Interviewer: The target is F0F1 ATP synthase subunit epsilon from Spiroplasma: MSGLRLKIITPNGIYLDKEVEYVNTQTVAGDMTIYSRHASIVSTLKIGVVKYATDKGIQYVHVHRGLLRVNQNQVLILSQWLYLVDEKGKKTGEKF

The starting nanobody, numbered sequentially along its chain, is: EVQLVESGGGLVQPGGSLRLSCTASGMKYEILLMGWYRQAPGNQRELAATIFLEPLPNYADSVKGRFTISRDKNTVYLQMNSLKPEDTAVYYCHLLELGESLGLDEYWGQGTQVTVSS

Predicted complex (target, then binder):
Amino acid sequence: MSGLRLKIITPNGIYLDKEVEYVNTQTVAGDMTIYSRHASIVSTLKIGVVKYATDKGIQYVHVHRGLLRVNQNQVLILSQWLYLVDEKGKKTGEKF
Amino acid sequence: EVQLVESGGGLVQPGGSLRLSCTASGMKYEILLMGWYRQAPGNQRELAATIFLEPLPNYADSVKGRFTISRDKNTVYLQMNSLKPEDTAVYYCHLLELGESLGLDEYWGQGTQVTVSS
């Protein structure tokens, strides 16, 4: 396993706290993919899709007004709300 | 150590109003989330309202339109209007602190009783 941990939190609580292989995000400073041992960052996420890979496959979530923090193999995403989407960005789940 | 001091509970008639406040002190790190949970006798503790550092409130369906959460620095308020007997519970202040290593630490107040009865 990569040792990368993704936490996604909304005001409704913790949506996800799970080991992942990578996290792909779009930040105001640019798009990036985060793997283990990534340098520390703090950035604003664009409204859009966050992609992450677990042992059960690739998941896509639409985040709204998110913040990204990366430190010591931890990825924290804060979002006002989110919902699941498919690889084309079509909503597949309820808002969280 | 983080301390949460709650106030504003009490006894009120149905249709009445109360305003809860909770002041946090002793934080070493960033406050990620503050809010209010409630627990009626014989029930599990449940979310009533939360608010992120950015003023984004979130409410349980059972209180939407009647309760308003707001924050001023390290103090969070819950304005409770149109109170019903079903709102009777101990209300707990809740704080989620985010450490430098992105660890999450939870803190709870001692609780303040809200009783809605004729």

Designer: All the structures here are computer models, so the binding outcomes drawn from them are predictions rather than measurements.

Interviewer: The first design makes the replacement F52P in the binder's CDR2. What does the phenylalanine touch, and how does proline fare?

Designer: F52 lies against target I9, T10 and P11. Proline is predicted to be harmful, and the model finds no reliable binding arrangement. It probably covers less of that surface and restricts the loop's backbone.

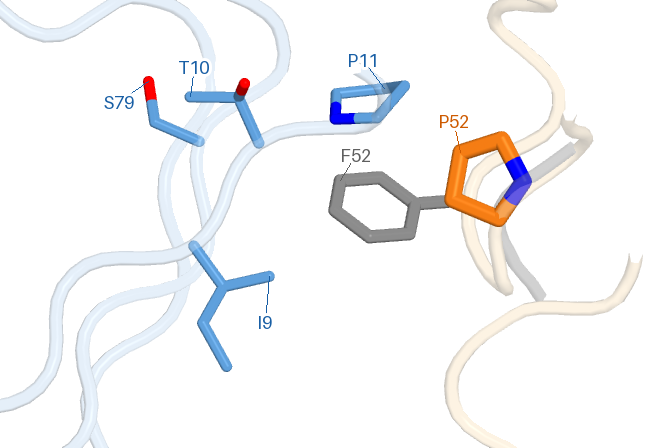
F52P is laid onto the parent's pose near target I9, T10 and P11, with the old side chain gray, the new one orange and target residues blue. Throughout, dashed lines are the polar contacts of just the one model drawn; only those that persist from model to model count as bonds in the text.

Interviewer: What about L32Q, in CDR1?

Designer: L32 rests on target I9 and L78. This replacement is also predicted to be harmful, leaving the binder's placement uncertain. A polar amide is likely a poor partner for those greasy side chains.

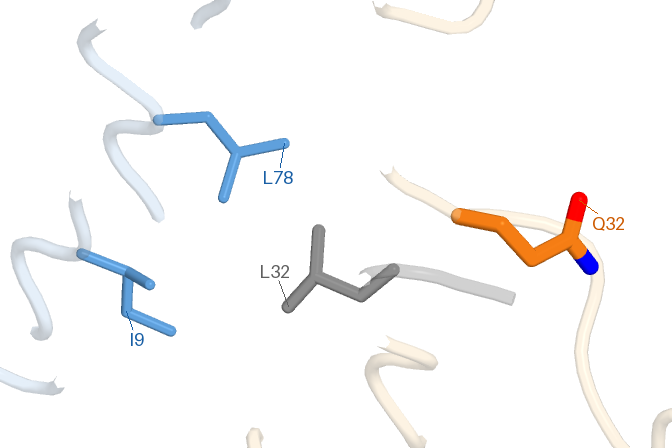
L32Q is shown beside target I9 and L78.

Interviewer: How do L56M, P57T and N58S fare together in CDR2?

Designer: L56 grazes target P11, P57 has no consistent partner, and N58 touches P11 while hydrogen bonding to target N12. The combination is predicted to be helpful and becomes the parent, the design that further replacements build on. M56 reaches target S79 and Q80, the backbone of T57 hydrogen bonds to Q80, and S58 keeps the asparagine's contacts. Removing proline frees a backbone NH, which may allow the new bond, but no single replacement can take the credit.

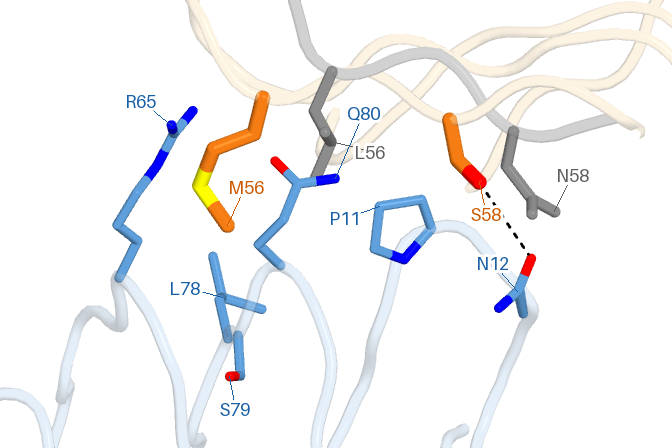
N58S and L56M are shown with target P11, N12, S79 and Q80.

Interviewer: What happens with T50I and P55R, also in CDR2?

Designer: T50 hydrogen bonds to the backbone of target P11, and P55 just brushes target R65. The pair is predicted to be very harmful, with no dependable model of the complex. Isoleucine lacks threonine's hydroxyl, and arginine could repel R65, but this design cannot separate those effects.

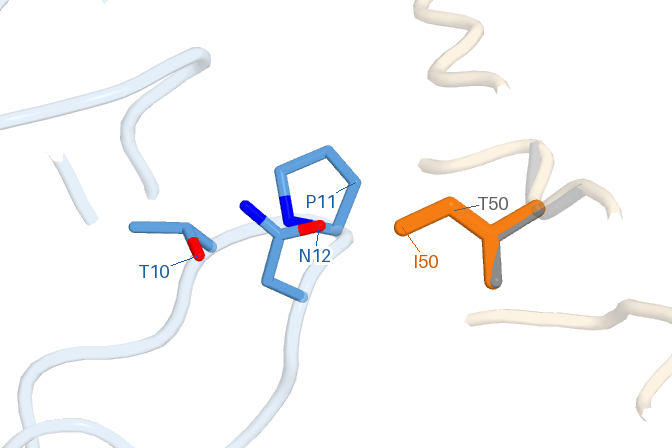
T50I is laid onto the parent's pose beside target T10, P11 and N12.

Interviewer: And T50I alone?

Designer: It changes just the threonine bonded to target P11, and it too is predicted to be very harmful. Again the binder has no convincing placement. Both side chains are branched, so the likely problem is the missing hydroxyl, perhaps with some added crowding. This is enough to explain the previous loss and leaves the effect of P55R unknown.

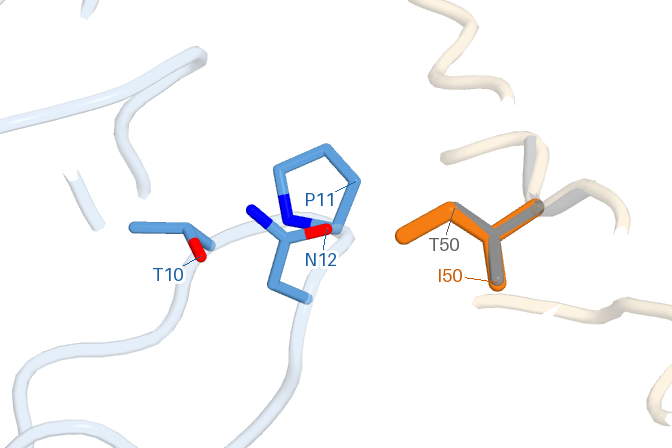
T50I alone is placed on the parent's pose near target T10, P11 and N12.

Interviewer: What does F52L do?

Designer: In this parent, F52 contacts target I9, T10, P11 and L78. Leucine is predicted to be helpful, giving a new parent. It keeps I9, T10 and P11 but lets go of L78. In CDR3, binder L96 gains target I14, while binder L98 loses its close contact with target R69. The site seems to suit a hydrophobic side chain without needing a ring, and the smaller one may let the binder settle better.

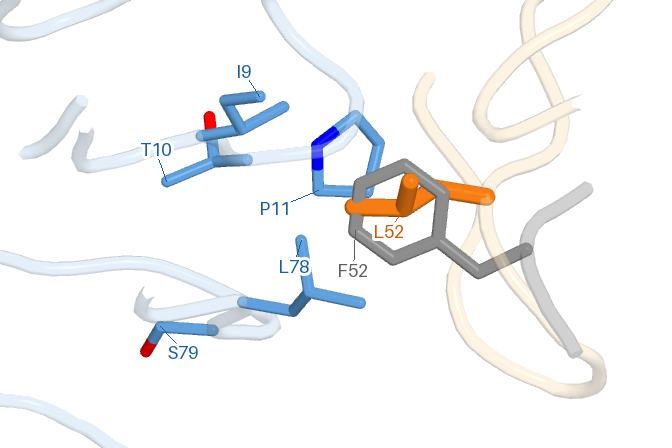
F52L is shown among target I9, T10, P11 and L78.

Interviewer: What about L96D, in CDR3?

Designer: L96 leans on target I14. Aspartate is predicted to be very harmful, and no clear binding arrangement emerges. It probably sacrifices a hydrophobic contact and puts a charge where shedding water is costly.

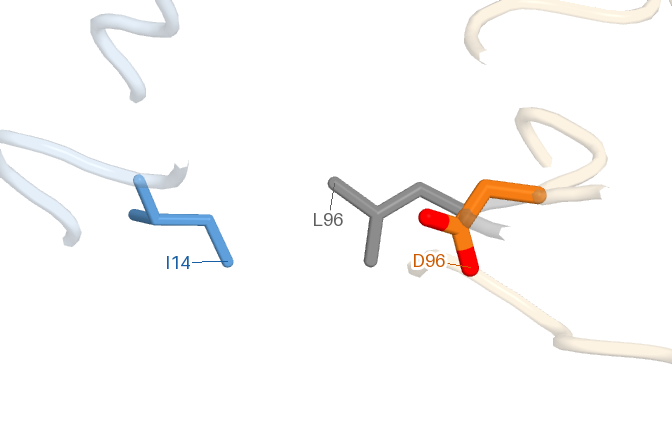
L96D is shown next to target I14.

Interviewer: How does M56H compare with the parent?

Designer: M56 sits against target S79 and Q80. The replacement is predicted to be harmful. Histidine contacts target R65 and Q80 and even hydrogen bonds to Q80, but binder L52 loses target I9 and binder L53 loses target L78. The new polar bond apparently does not repay the hydrophobic packing lost nearby.

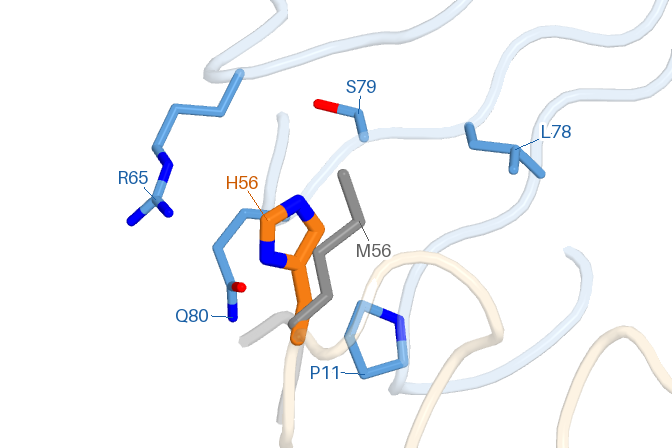
M56H is shown with target R65, L78, S79 and Q80.

Interviewer: What comes of L98E?

Designer: L98 only skims target R69 and L76. Glutamate is predicted to be harmless but no improvement, so the parent stays. E98 forms a salt bridge with R69, and the backbone of binder G103 gains a hydrogen bond to target K7. The cost of pulling charged groups out of water may cancel the benefit.

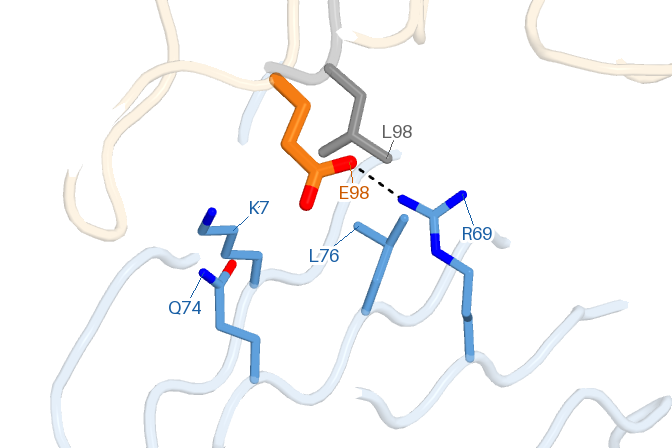
L98E is shown near target K7, R69 and L76.

Interviewer: And L53F with P55F, in CDR2?

Designer: L53 rests against target L78, while P55 grazes target Q80. Together they are predicted to be harmless, ranking about level with the parent, which is kept. F53 holds on to L78, and F55 only brushes target R65. Meanwhile binder L52 loses target I9, and binder M56 loses target S79. The rings seem to add bulk without adding useful contact.

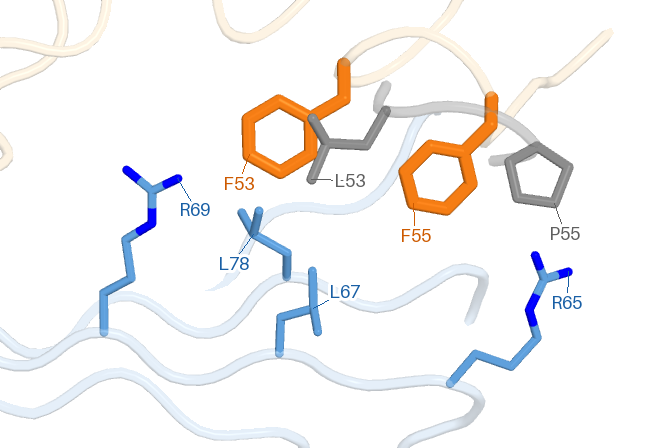
L53F and P55F are shown with target R65, L67 and L78.

Interviewer: What does L98V do?

Designer: The parent's L98 still has just its light contact with target R69 and L76. Valine is predicted to be helpful and is carried forward. It touches those residues just as lightly, but binder L102 now also lies against target V70 and L76. A shorter side chain may give that neighbor room to settle, which would make the benefit indirect.

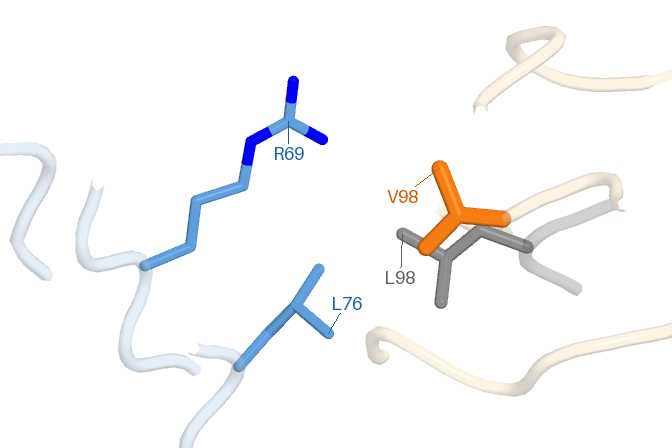
L98V is shown beside target R69 and L76.

Interviewer: How about S58I in CDR2 with S101Q in CDR3?

Designer: S58 touches target P11 and hydrogen bonds to target N12, whereas S101 merely skims target N71, Q72 and Q74. This design is predicted to be very harmful, and the binder's position becomes unreliable. I suspect S58I, since serine and asparagine can both bond to N12 and isoleucine's side chain cannot. S101Q could also contribute.

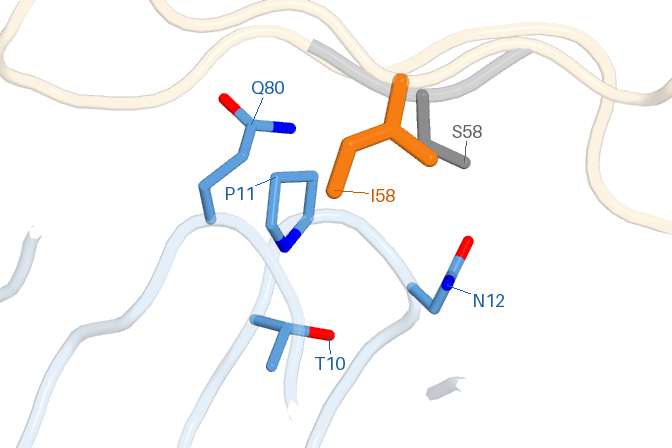
S58I is laid onto the parent's pose near target P11, N12 and Q80.

Interviewer: What happens with T57I?

Designer: T57 hydrogen bonds to target Q80 through its own backbone. The replacement is predicted to be harmless, with no real gain, and is not kept. I57 preserves the bond, which needs no hydroxyl. Binder L33 picks up target P11, and binder M56 adds target P11 and L67, though these contacts bring no evident benefit.

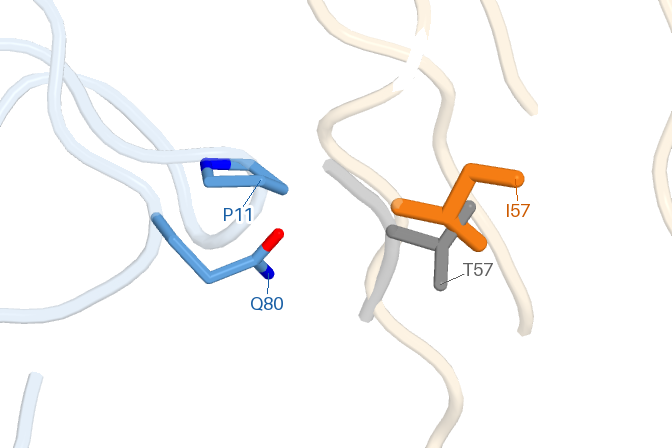
T57I is shown with target P11 and Q80.

Interviewer: And M56F?

Designer: Against target S79 and Q80, where the methionine sits, phenylalanine is predicted to be harmless but no better, so M56 stays. F56 keeps both contacts and adds target R65. A ring evidently fits here, which suggests that histidine's trouble comes more from polarity than size.

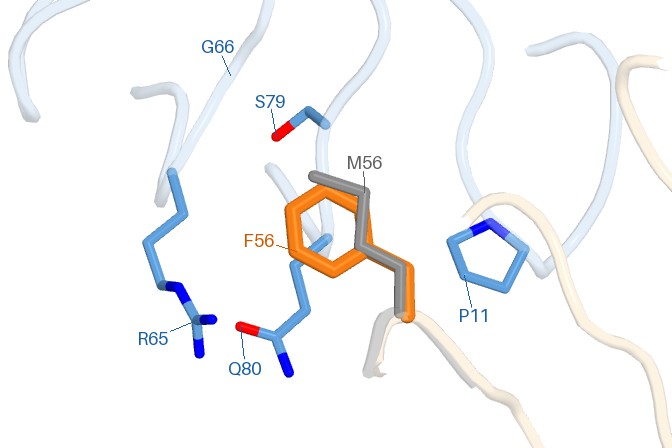
M56F is shown beside target R65, S79 and Q80.

Interviewer: What about P55S together with T57Q?

Designer: P55 lightly touches target Q80, and T57 has its backbone bond to the same residue. The pair is predicted to be helpful and forms the new parent. S55 has no lasting target contact, Q57 keeps the backbone bond, and binder L33 gains target P11. The new side chains' contacts do not explain the improvement, though removing proline might let the loop relax.

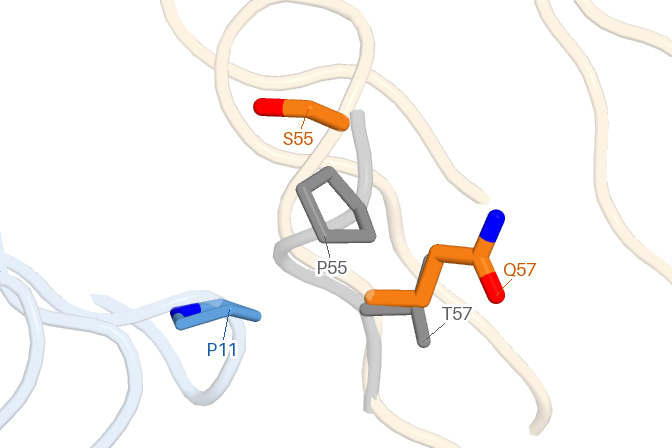
T57Q and P55S are shown with target P11.

Interviewer: How does L52P fare?

Designer: L52 covers target I9, T10 and P11. Proline is predicted to be very harmful, with no trustworthy arrangement of the complex. As when it replaces phenylalanine, it probably reaches too little of the surface and distorts the loop.

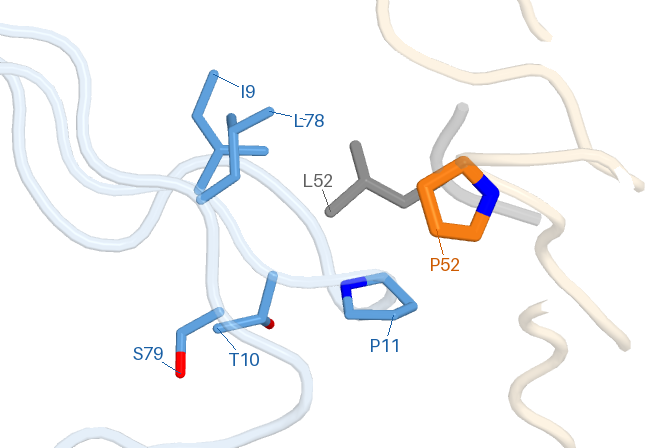
L52P is laid onto the parent's pose near target I9, T10 and P11.

Interviewer: What do L32V, T50F and Q57Y do together?

Designer: L32 contacts target L78, T50 bonds to the backbone of target P11, and Q57's backbone bonds to target Q80. Their joint replacement is predicted to be very harmful, and the model cannot place the binder with confidence. T50F is the likeliest cause, because it removes the same hydroxyl as T50I and adds more bulk. The other replacements cannot be judged separately.

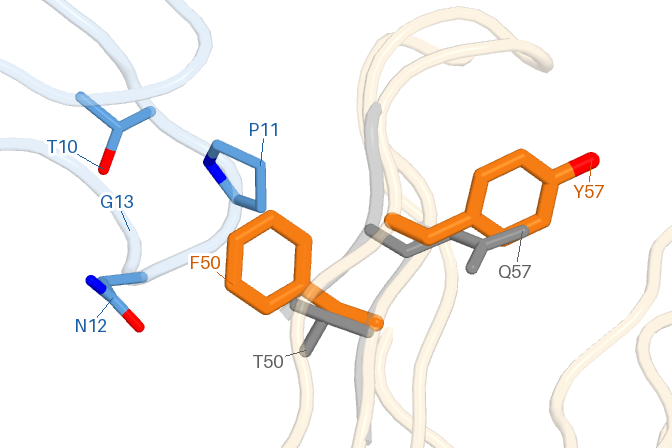
T50F and Q57Y are laid onto the parent's pose near target T10, P11, N12 and G13.

Interviewer: What about L33Y, in CDR1?

Designer: L33 rests on target P11. Tyrosine is predicted to be harmful. It keeps that contact and adds a hydrogen bond to the P11 backbone, and binder M56 also reaches P11. However, binder L96 loses target I9. The larger ring may push the binder away from useful hydrophobic packing.

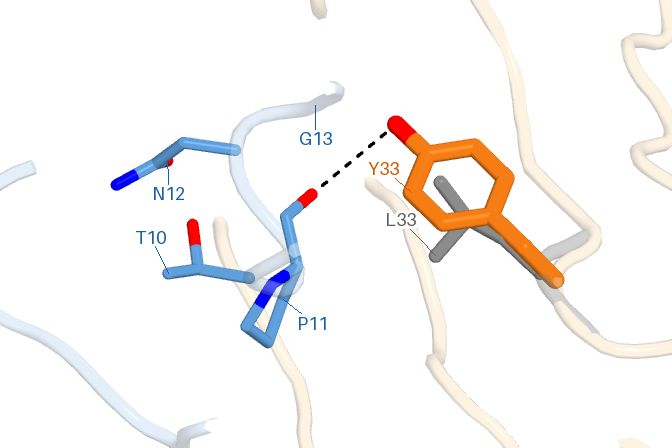
L33Y is shown with target T10, P11, N12 and G13.

Interviewer: And Q57T?

Designer: Q57 holds target Q80 through its backbone. Returning to threonine is predicted to be harmless, with little change either way, so the parent stands. The bond persists, as it does with isoleucine. Since glutamine and threonine perform alike here, the earlier gain from P55S with T57Q probably owes more to P55S.

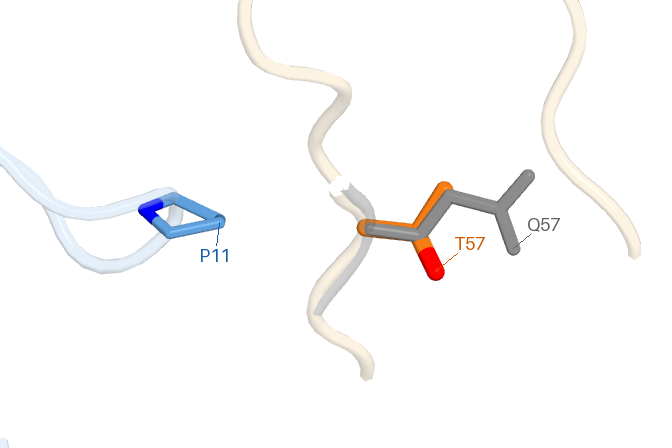
Q57T is shown near target P11.

Interviewer: Which design comes out best overall?

Designer: The one carrying F52L, P55S, L56M, P57Q, N58S and L98V. It is predicted to bind far better than the starting nanobody, and its modeled interface is confident.

Its sequence is: EVQLVESGGGLVQPGGSLRLSCTASGMKYEILLMGWYRQAPGNQRELAATILLESMQSYADSVKGRFTISRDKNTVYLQMNSLKPEDTAVYYCHLLEVGESLGLDEYWGQGTQVTVSS

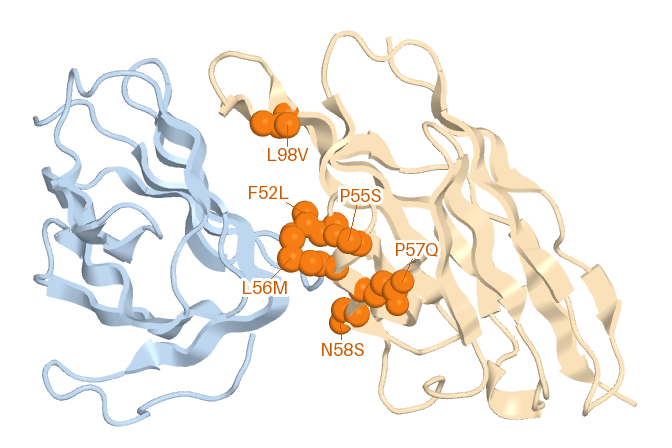
The whole final complex is shown with the target pale blue, the binder pale orange and the side chains that differ from the start as orange spheres.

Interviewer: What does this target want from a binder?

Designer: The predictions favor hydrophobic cover for target I9, P11, I14 and L78, supplied by leucines at binder positions 32, 33, 52, 53, 96 and 104. Beside that cover they favor precise polar contacts: T50 bonding to the backbone of target P11 and, less certainly, a polar residue such as serine at binder 58 for target N12.

Near target S79 and Q80, they favor methionine or phenylalanine at binder 56. Binder 57 works through its backbone and accepts threonine, isoleucine or glutamine. Serine seems preferable to proline at binder 55, and valine is favored at 98, perhaps because it lets binder L102 reach target V70 and L76.

The model also has binder E30 forming a salt bridge with target R69, and the backbones of binder E100 and L102 bonding to target N71 and K7, respectively, though no replacement tests these.

The predictions argue against proline at binder 52, losing the hydroxyl at 50, glutamine at 32, aspartate at 96, tyrosine at 33 and histidine at 56. An extra hydrogen bond or salt bridge is no guarantee of a predicted gain, especially when hydrophobic packing is lost along the way.